# Side-chain preferences of a minibinder against a ricin B lectin domain

## The starting interface

The starting design is a 71-residue minibinder that lays two helices across the loops and strands of a ricin B lectin domain-containing protein from Streptomyces. All structures and outcomes described here are computed predictions, not measurements.

Target sequence: MRSHSFHQGALALLTAAGFLAVGTGTVSAQPEARPEARPAAHAPASATTEITRTAGPSAAVPGATDVVQTFANMATGSCLDDSQQYGLRGYGCNGGVYQKWNVHVWGDATRQLRNLATNECLFDDGYTLDTRACNSSREQSWFAHKSGDRVTFESQATGECLDDSQFGLRTIPCSYNRNQTWR

Starting binder sequence: QDKELQEKAKELIRQFRKYHKKNGGKVIDSEAGKKFVELYKKIQLGGPTDKSLDEAFDLLKKITEETKKKQ

A model of the two together, with the target as the first chain:
């Protein structure tokens, strides 16, 4: 079975902090790589960051490439989906751009998840799970806890995990159950 | 079977996002605001009932009106 690691060209030189995921129709949720930042990607006029997270090395790993992924929930079977019309939700997987997410790995190994349709980033501030204009804040930074082809996303801001259920998408305390596991 | 409950729960999430975004990423500092946040988190953690959703919608309406009065 060769579905267990499309980007698992695991380098002998890396000790991944998270587990490498093996996707059965999607690439691994995140390549586990050294913390990185791309200083040239910082557009100084685009936005003023309100409160930035603890400084990570902004130029830690030049040349790292973001990955576009989809995320299907193991409990509900729905995909992480964002649109201006319906907002952030779990929705039937359809392969469309509203379900495609650019995954960027920050210098502290957290990830930004940016929706390709709305160009907004996954956001959690302890009040609500939403998408918002992208920035580098802790509210838009997620630890990726990988196991095989699966991932659980923990908010850097709140310590809560991305969770889908029949009652909606939310963040709640991490239990690593199927509702909090994405592939 | 619980389709109506499921849709109502999702509507609460959507309406609170709208309130929160419109209120500058905050919830009003009031007794009703504190009760709403506590109830909302309880619903997200343990799942909704018709009663808890009705109460949450009532609190959301109350904090929306309180917020308008302070603006």
């Amino acid at each position: 079975m060769r579905s267990h690691s499309f980007h698992q060209g695991a380098l002998a030189l890396l000790t991944a902090a998270g587990f490498l995921a093996v996707g059965t129709g999607t690439v691994s949720a995140q390549p586990e790589a050294r913390p990185e930042a791309r200083p040239a990607a910082h557009a100084p006029a685009s936005a003023t960051t309100e409160i930035t997270r603890t400084a990570g090395p902004s130029a830690a790993v030049p040349g790292a490439t973001d990955v576009v992924q989809t995320f299907a929930n193991m409990a509900t079977g729905s995909c992480l989906d964002d649109s201006q019309q319906y907002g952030l939700r779990g929705y039937g997987c359809n392969g469309g751009v509203y379900q495609k997410w650019n995954v960027h790995v920050w210098g502290d190994a957290t990830r930004q998840l940016r929706n390709l349709a709305t160009n907004e980033c996954l956001f959690d501030d302890g009040y609500t799970l939403d998408t918002r204009a992208c920035n580098s804040s802790r509210e838009q930074s997620w630890f990726a806890h990988k196991s095989g082809d699966r991932v659980t996303f923990e908010s850097q801001a709140t310590g809560e995990c991305l969770d889908d259920s029949q009652f909606g998408l939310r963040t709640i305390p991490c239990s690593y159950n199927r509702n909090q596991t994405w592939r | 079977q619980d389709k109506e409950l499921q849709e109502k729960a999702k509507e609460l999430i959507r309406q609170f996002r709208k309130y929160h975004k419109k209120n500058g990423g905050k919830v009003i500092d009031s007794e009703a605001g504190k009760k709403f946040v506590e109830l909302y988190k309880k619903i997200q953690l343990g799942g909704p009932t018709d009663k808890s959703l009705d109460e949450a919608f009532d609190l959301l309406k109350k904090i929306t009106e309180e917020t308008k009065k302070k603006q």

The binder's first helix spans the site. At one end, Leu5, Gln6, Ala9 and Lys10 gather around the target's Phe167, joined by the binder's loop residue Pro48, while Ile13 meets the target's Gly168. Arg17 reaches the target backbone at Leu88 and Leu129, and Phe16 and His20 cover the target's Tyr127 and Thr128. From the second helix, Val37 and Lys41 approach that same loop, while Gln44 and Leu45 rest on the target's Arg170, Ile172 and Pro173.

Each design is made from, and compared with, the best design so far, called the parent. Changes are always in the binder.

## The first helix and its neighbours

In the presence of Arg17 to Lys, predicted binding is greatly diminished. Arginine hydrogen-bonds to the target backbone at Leu88 and Leu129 and lies against Leu88, Thr128 and Asp130, whereas the lysine variant cannot be placed reliably. Lysine keeps the positive charge, so the loss probably reflects its shorter reach and the absence of arginine's flat, hydrogen-bonding guanidinium group.

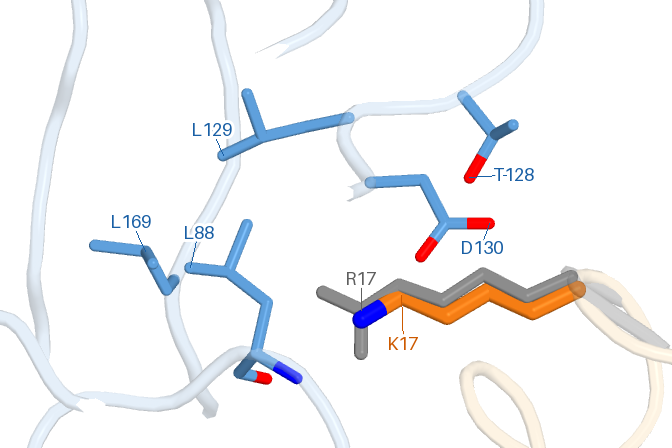
Arg17 to Lys on the parent's pose, with the old side chain gray, the new one orange and target residues, including Leu88, Leu129 and Asp130, blue. Here and below, any dashes link polar atoms that lie close in one sampled model; the text follows the consensus of the predictions, so the two can differ.

The predicted effect of Leu5 to Tyr is a large reduction in target engagement. Leucine sits against the target's Phe167, and with tyrosine no dependable arrangement emerges. A rigid, hydroxyl-bearing ring may fit this spot less well than an aliphatic side chain.

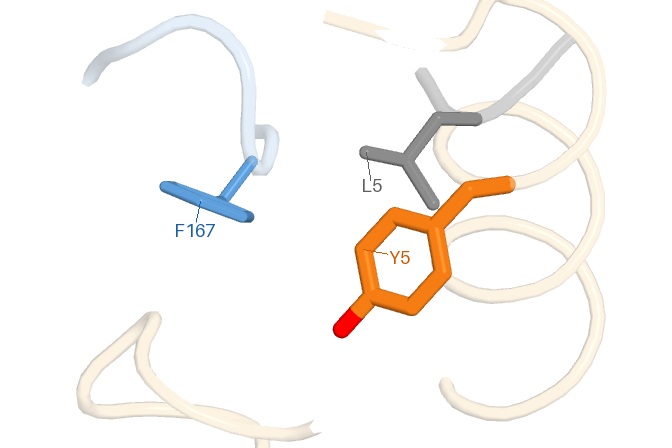
Leu5 to Tyr beside the target's Phe167.

In this binder, Leu5 to Met together with Leu45 to Asn sharply reduces modelled binding. Met5 loses steady contact with the target's Phe167, and the polar Asn45 keeps Pro173 but gives up Ile172. The binder's Ile13 also moves from the target's Gly168 to Arg170. Nonpolar packing seems to suffer on both helices, although the two changes cannot be weighed separately.

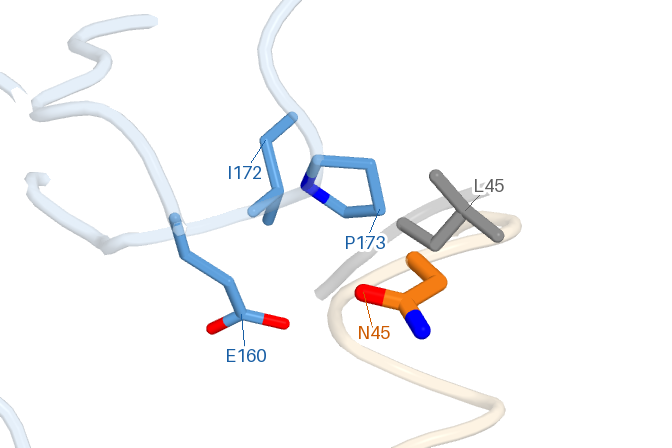
Leu45 to Asn near the target's Glu160, Ile172 and Pro173.

With Lys10 to Tyr and Arg17 to Val, the binder is expected to hold the target far less firmly. The parent's Lys10 lies along the target's Phe167 and Gly168, but the variant's position is uncertain. Valine cannot supply arginine's side-chain hydrogen bonds, which could explain the result whatever Tyr10 contributes.

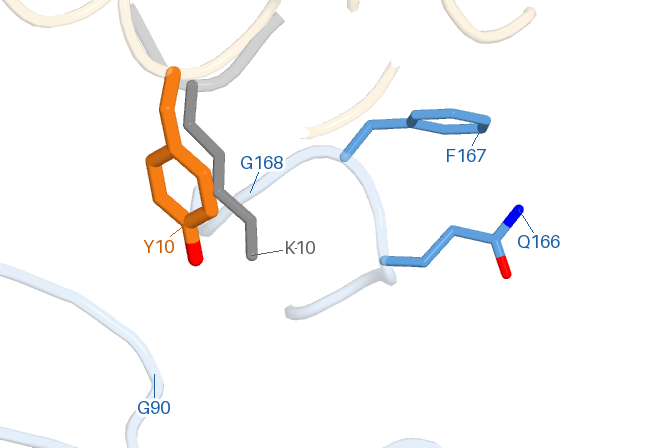
Lys10 to Tyr on the parent's pose, near the target's Gln166, Phe167 and Gly168.

## Around the target's Tyr127 loop

In the presence of Phe16 to Met and Lys41 to Arg, computed binding appears much weaker. Phe16 originally covers the target's Tyr127 and Thr128, while Lys41 hydrogen-bonds to the target backbone at Gly126 and forms a salt bridge with Glu160. No trustworthy pose is found for the variant, so either the lost ring or the bulkier cation could be responsible.

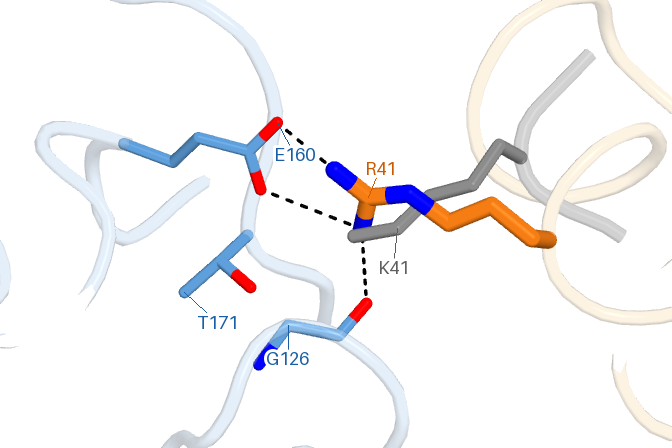
Lys41 to Arg near the target's Gly126, Glu160 and Thr171.

Changing Tyr40 to Trp leaves predicted engagement far below the parent's. Tyr40 only grazes the target's Tyr127 and Thr128, yet the tryptophan variant has no well-defined placement. Such light contacts do not explain so large an effect.

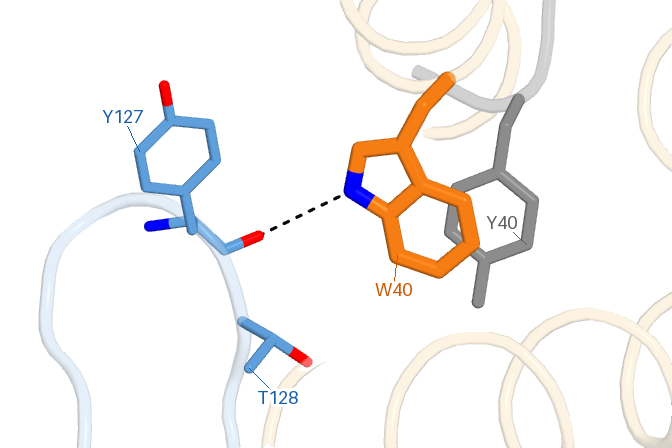
Tyr40 to Trp beside the target's Tyr127 and Thr128.

Arg17 to His greatly reduces this binder's predicted binding. The parent's bonds to the target backbone at Leu88 and Leu129 give way to a complex that cannot be modelled with confidence. Histidine can donate hydrogen bonds, but presumably lacks the reach to do so here.

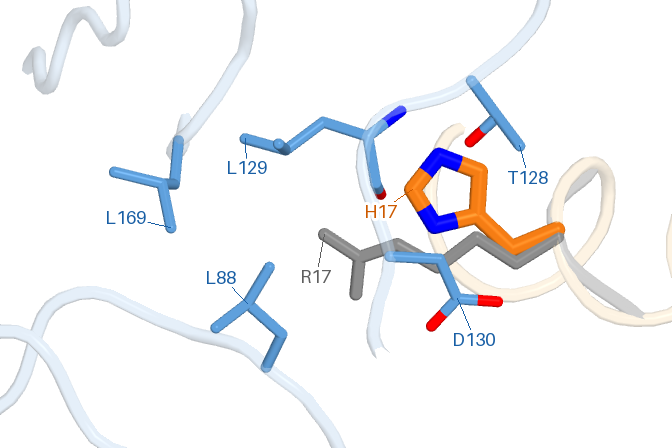
Arg17 to His on the parent's pose, near the target's Leu88, Leu129 and Asp130.

With Gly25 to Lys and Tyr40 to Glu, the modelled hold on the target is much looser. Both original residues brush the target's Tyr127 loop, and neither replacement keeps a steady contact. The binder shifts, gaining hydrogen bonds from Arg17 and Lys18 to the target backbone at Leu169 and Gln85, respectively. Meanwhile Leu5 and Ala9 leave the target's Phe167, and Ile13 leaves Gly168. The new bonds apparently do not repay the lost packing.

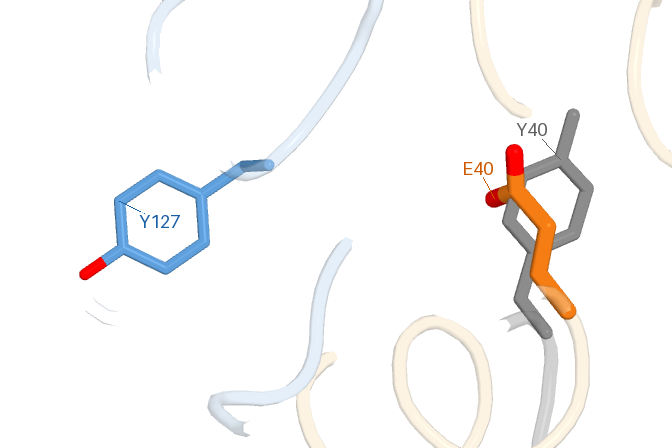
Tyr40 to Glu near the target's Tyr127, with the parent laid onto the new pose.

## Around the target's Phe167

In the presence of Ala9 to Met and Leu45 to Tyr, predicted binding is diminished. Met9 still meets the target's Phe167, and Tyr45 keeps Ile172 and Pro173 while adding a hydrogen bond to Glu160. The binder's His20 also reaches the target's Phe123. However, the binder's Leu5, Gln6 and Lys10 all lose Phe167, perhaps because added bulk holds the helix away from that ring.

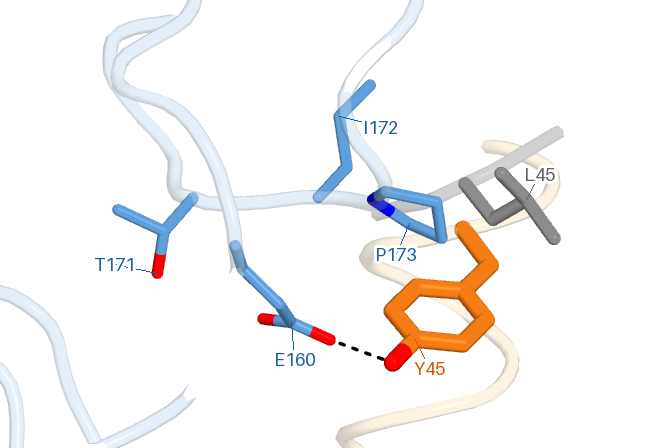
Leu45 to Tyr near the target's Glu160, Ile172 and Pro173.

The computed effect of Gln6 to Ala is improved engagement relative to the parent. Glutamine touches the target's Gln166 and Phe167, whereas alanine touches only Phe167. Contacts alone do not explain the gain, but a methyl group may suit the ring without the cost of immobilising a polar side chain, and alanine also favors helix formation. This design becomes the parent.

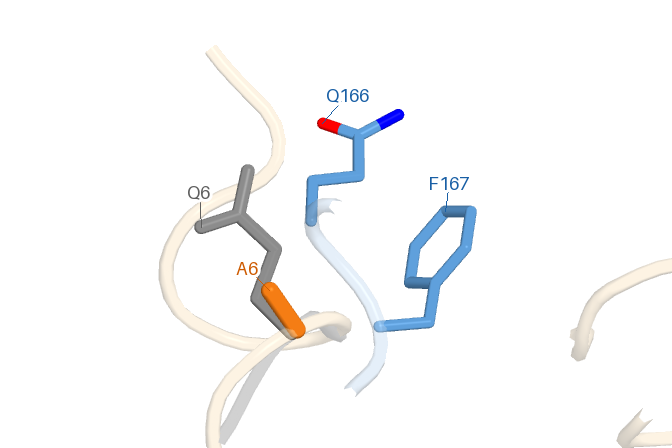
Gln6 to Ala beside the target's Gln166 and Phe167.

## Along the binding face of the first helix

In the Ala6 binder, Arg17 to Lys again sharply reduces predicted binding. The pose shifts, and lysine touches the target's Thr128 and forms a salt bridge with Asp130, but lacks the backbone bonds to Leu88 and Leu129. Charge pairing therefore seems a poor substitute for arginine's hydrogen-bond geometry.

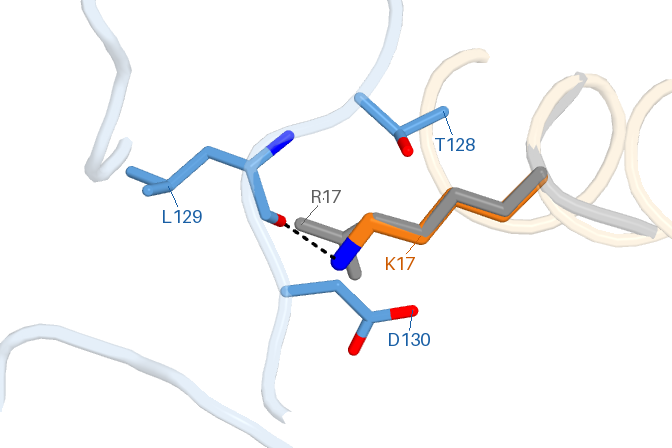
Arg17 to Lys near the target's Thr128, Leu129 and Asp130, with the parent laid onto the new pose.

With Arg14 to Lys, the binder is predicted to hold the target about as firmly as before. Either side chain only skims the target's Tyr86, so the guanidinium group probably contributes little at this peripheral position. The parent retains Arg14.

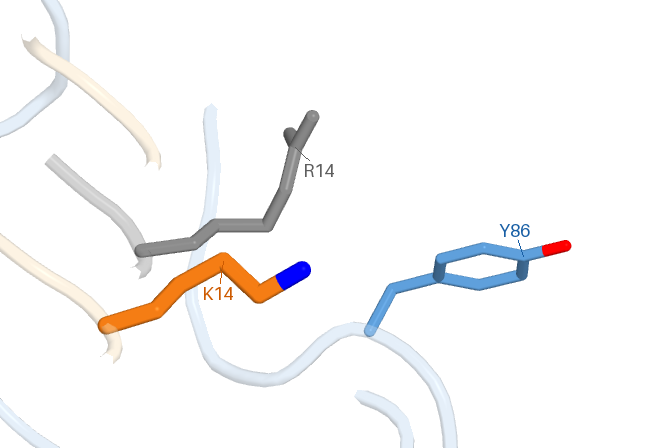
Arg14 to Lys beside the target's Tyr86.

In the presence of Asp2 to Thr and Arg17 to Tyr, modelled binding falls steeply. Asp2 has no lasting contact with the target, and the variant finds no reliable pose. Tyr17 is the likelier cause, since its ring cannot readily mimic arginine's bonding to the target backbone, although this design does not isolate it.

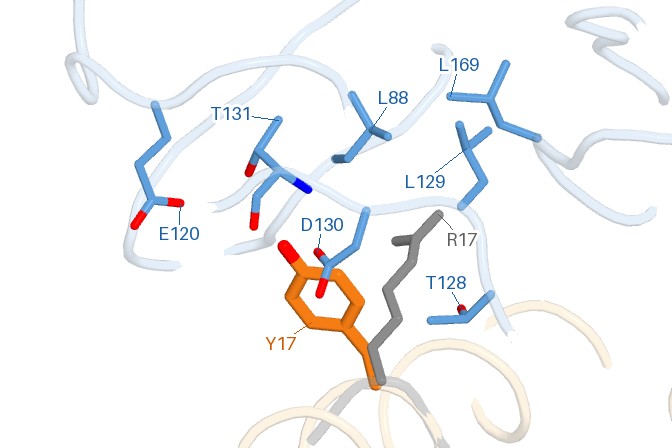
Arg17 to Tyr on the parent's pose, near the target's Leu88, Thr128, Leu129 and Asp130.

The joint effect of Ala6 to Trp and Ala9 to Tyr is a large drop in predicted engagement. Both alanines touch the target's Phe167. Trp6 spreads over Gln166, Phe167 and Gly168, but Tyr9 hardly meets the ring, and the binder's Leu5 and Lys10 lose their packing on this loop. Gains elsewhere, including a salt bridge from Lys41 to the target's Glu160, do not compensate. The large rings plausibly crowd out their neighbours.

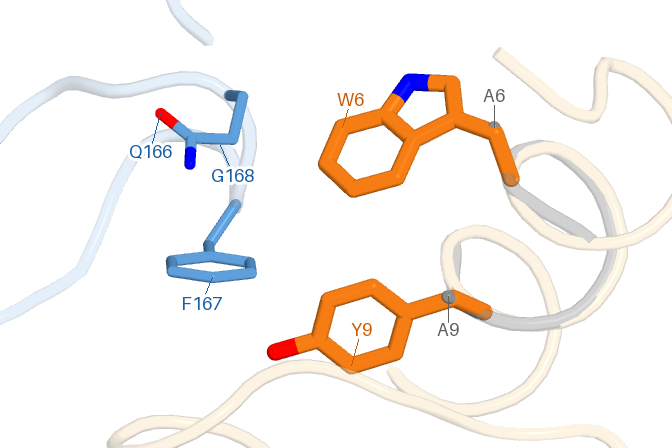
Ala6 to Trp and Ala9 to Tyr near the target's Gln166, Phe167 and Gly168, with the parent laid onto the new pose.

Combining Arg17 to Lys with Tyr40 to Arg greatly reduces computed binding. The design replaces both the residue bonded to the target's Leu88 and Leu129 and a ring at the edge of its Tyr127 loop, and cannot be positioned with any certainty. Lys17 is already strongly unfavorable alone, so little can be inferred about Arg40.

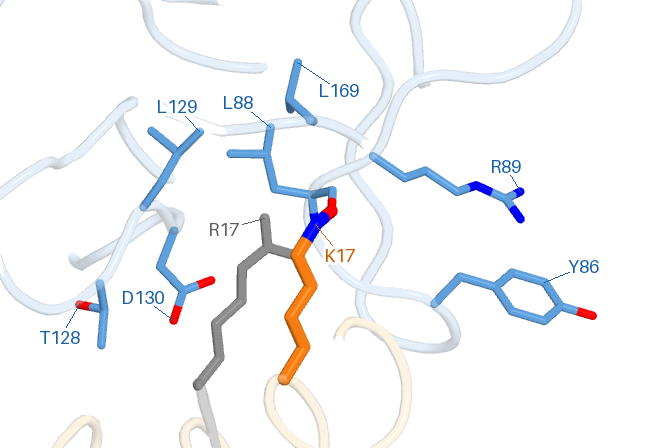
Arg17 to Lys near the target's Tyr86, Leu88, Leu129 and Asp130.

With Ala9 to Pro and Tyr40 to Phe, the expected hold on the target is far weaker. Ala9 normally sits against the target's Phe167, but no convincing complex emerges for the variant. Proline lacks a backbone amide hydrogen and may distort the first helix, although a cost from removing Tyr40's hydroxyl cannot be excluded.

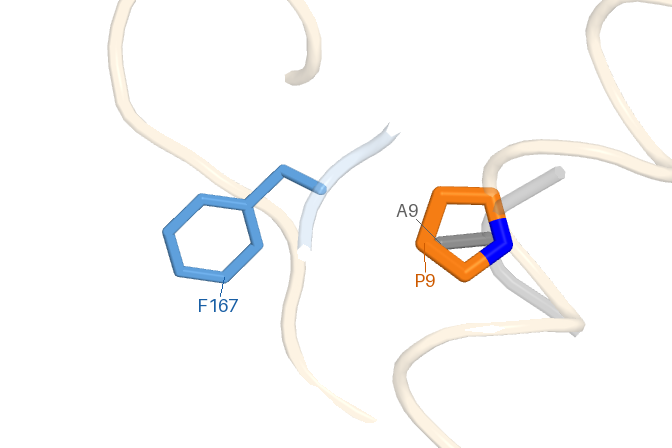
Ala9 to Pro beside the target's Phe167.

In the presence of Ala9 to Ser and His20 to Tyr, predicted binding is enhanced. Ser9 preserves the contact with the target's Phe167 and adds a hydrogen bond to its backbone. Tyr20 keeps histidine's bond to the target's Asp125 and its packing on Tyr127 and Thr128, losing the bond to Arg132 but now also lying against Asp125. The small hydroxyl, the broader ring or both may account for the gain. Both changes pass into the new parent.

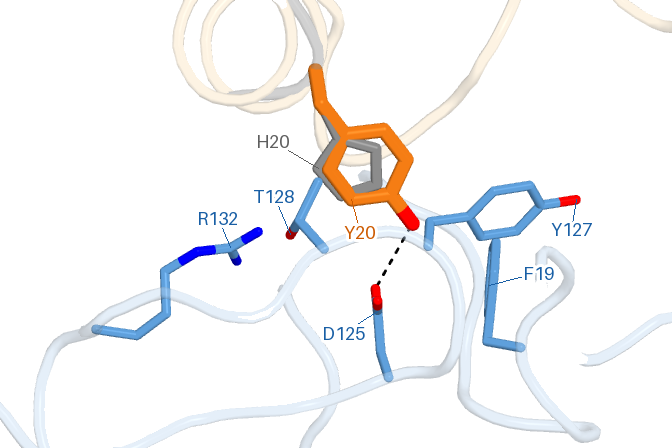
His20 to Tyr near the target's Asp125, Tyr127, Thr128 and Arg132, with the parent laid onto the new pose.

## The second helix against the target's Tyr127

The effect of Val37 to Leu is lower predicted engagement than in the parent. Both residues touch the target's Tyr127, but with leucine the binder shifts. Ala6 and Leu45 gain the target's Gln166 and Ile172, respectively, while Arg17 loses the target's Thr128 and Lys41 its bond to Gly126. The longer side chain may push the binder out of its preferred position, and Val37 is retained.

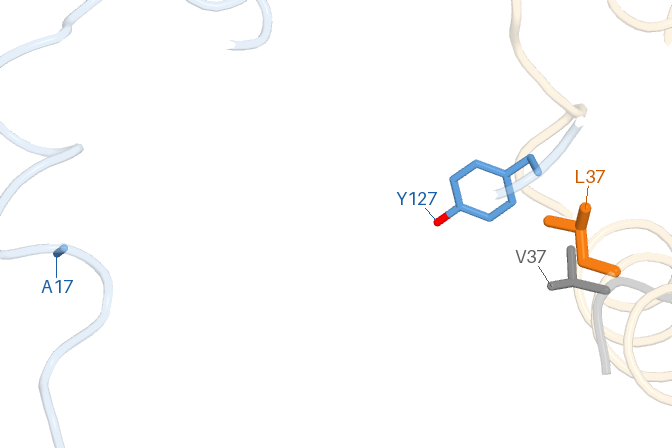
Val37 to Leu beside the target's Tyr127.

## The interface as a whole

The best design carries Gln6 to Ala, Ala9 to Ser and His20 to Tyr. Its interface is modelled with confidence, and its predicted binding is far better than that of the starting design.

Final binder sequence: QDKELAEKSKELIRQFRKYYKKNGGKVIDSEAGKKFVELYKKIQLGGPTDKSLDEAFDLLKKITEETKKKQ

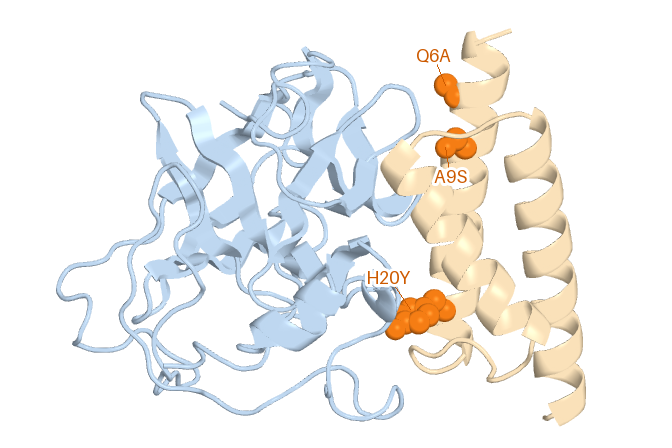
The final complex, with the target pale blue, the binder pale orange and the side chains that differ from the start as orange spheres.

The predictions favor, most clearly, arginine at binder position 17, bonded to the target backbone at Leu88 and Leu129. Around the target's Phe167 they favor small side chains at binder positions 6 and 9, here alanine and serine, which seem to leave room for Leu5 and Lys10. Against the target's Tyr127 loop, the preferred binder offers aromatic Phe16 and Tyr20, compact Val37 and hydrogen-bonding Lys41, although Tyr20 and Ser9 are supported only as a pair. Gln44 and nonpolar Leu45 complete the interface at the target's Arg170 and Pro173.

The same predictions argue against replacing the binder's Arg17, even with lysine, and against tyrosine at position 5, leucine at 37 or tryptophan at 40. Paired changes further suggest avoiding bulk at positions 6 and 9, proline within the first helix, and new contacts that come at the expense of packing around the target's Phe167.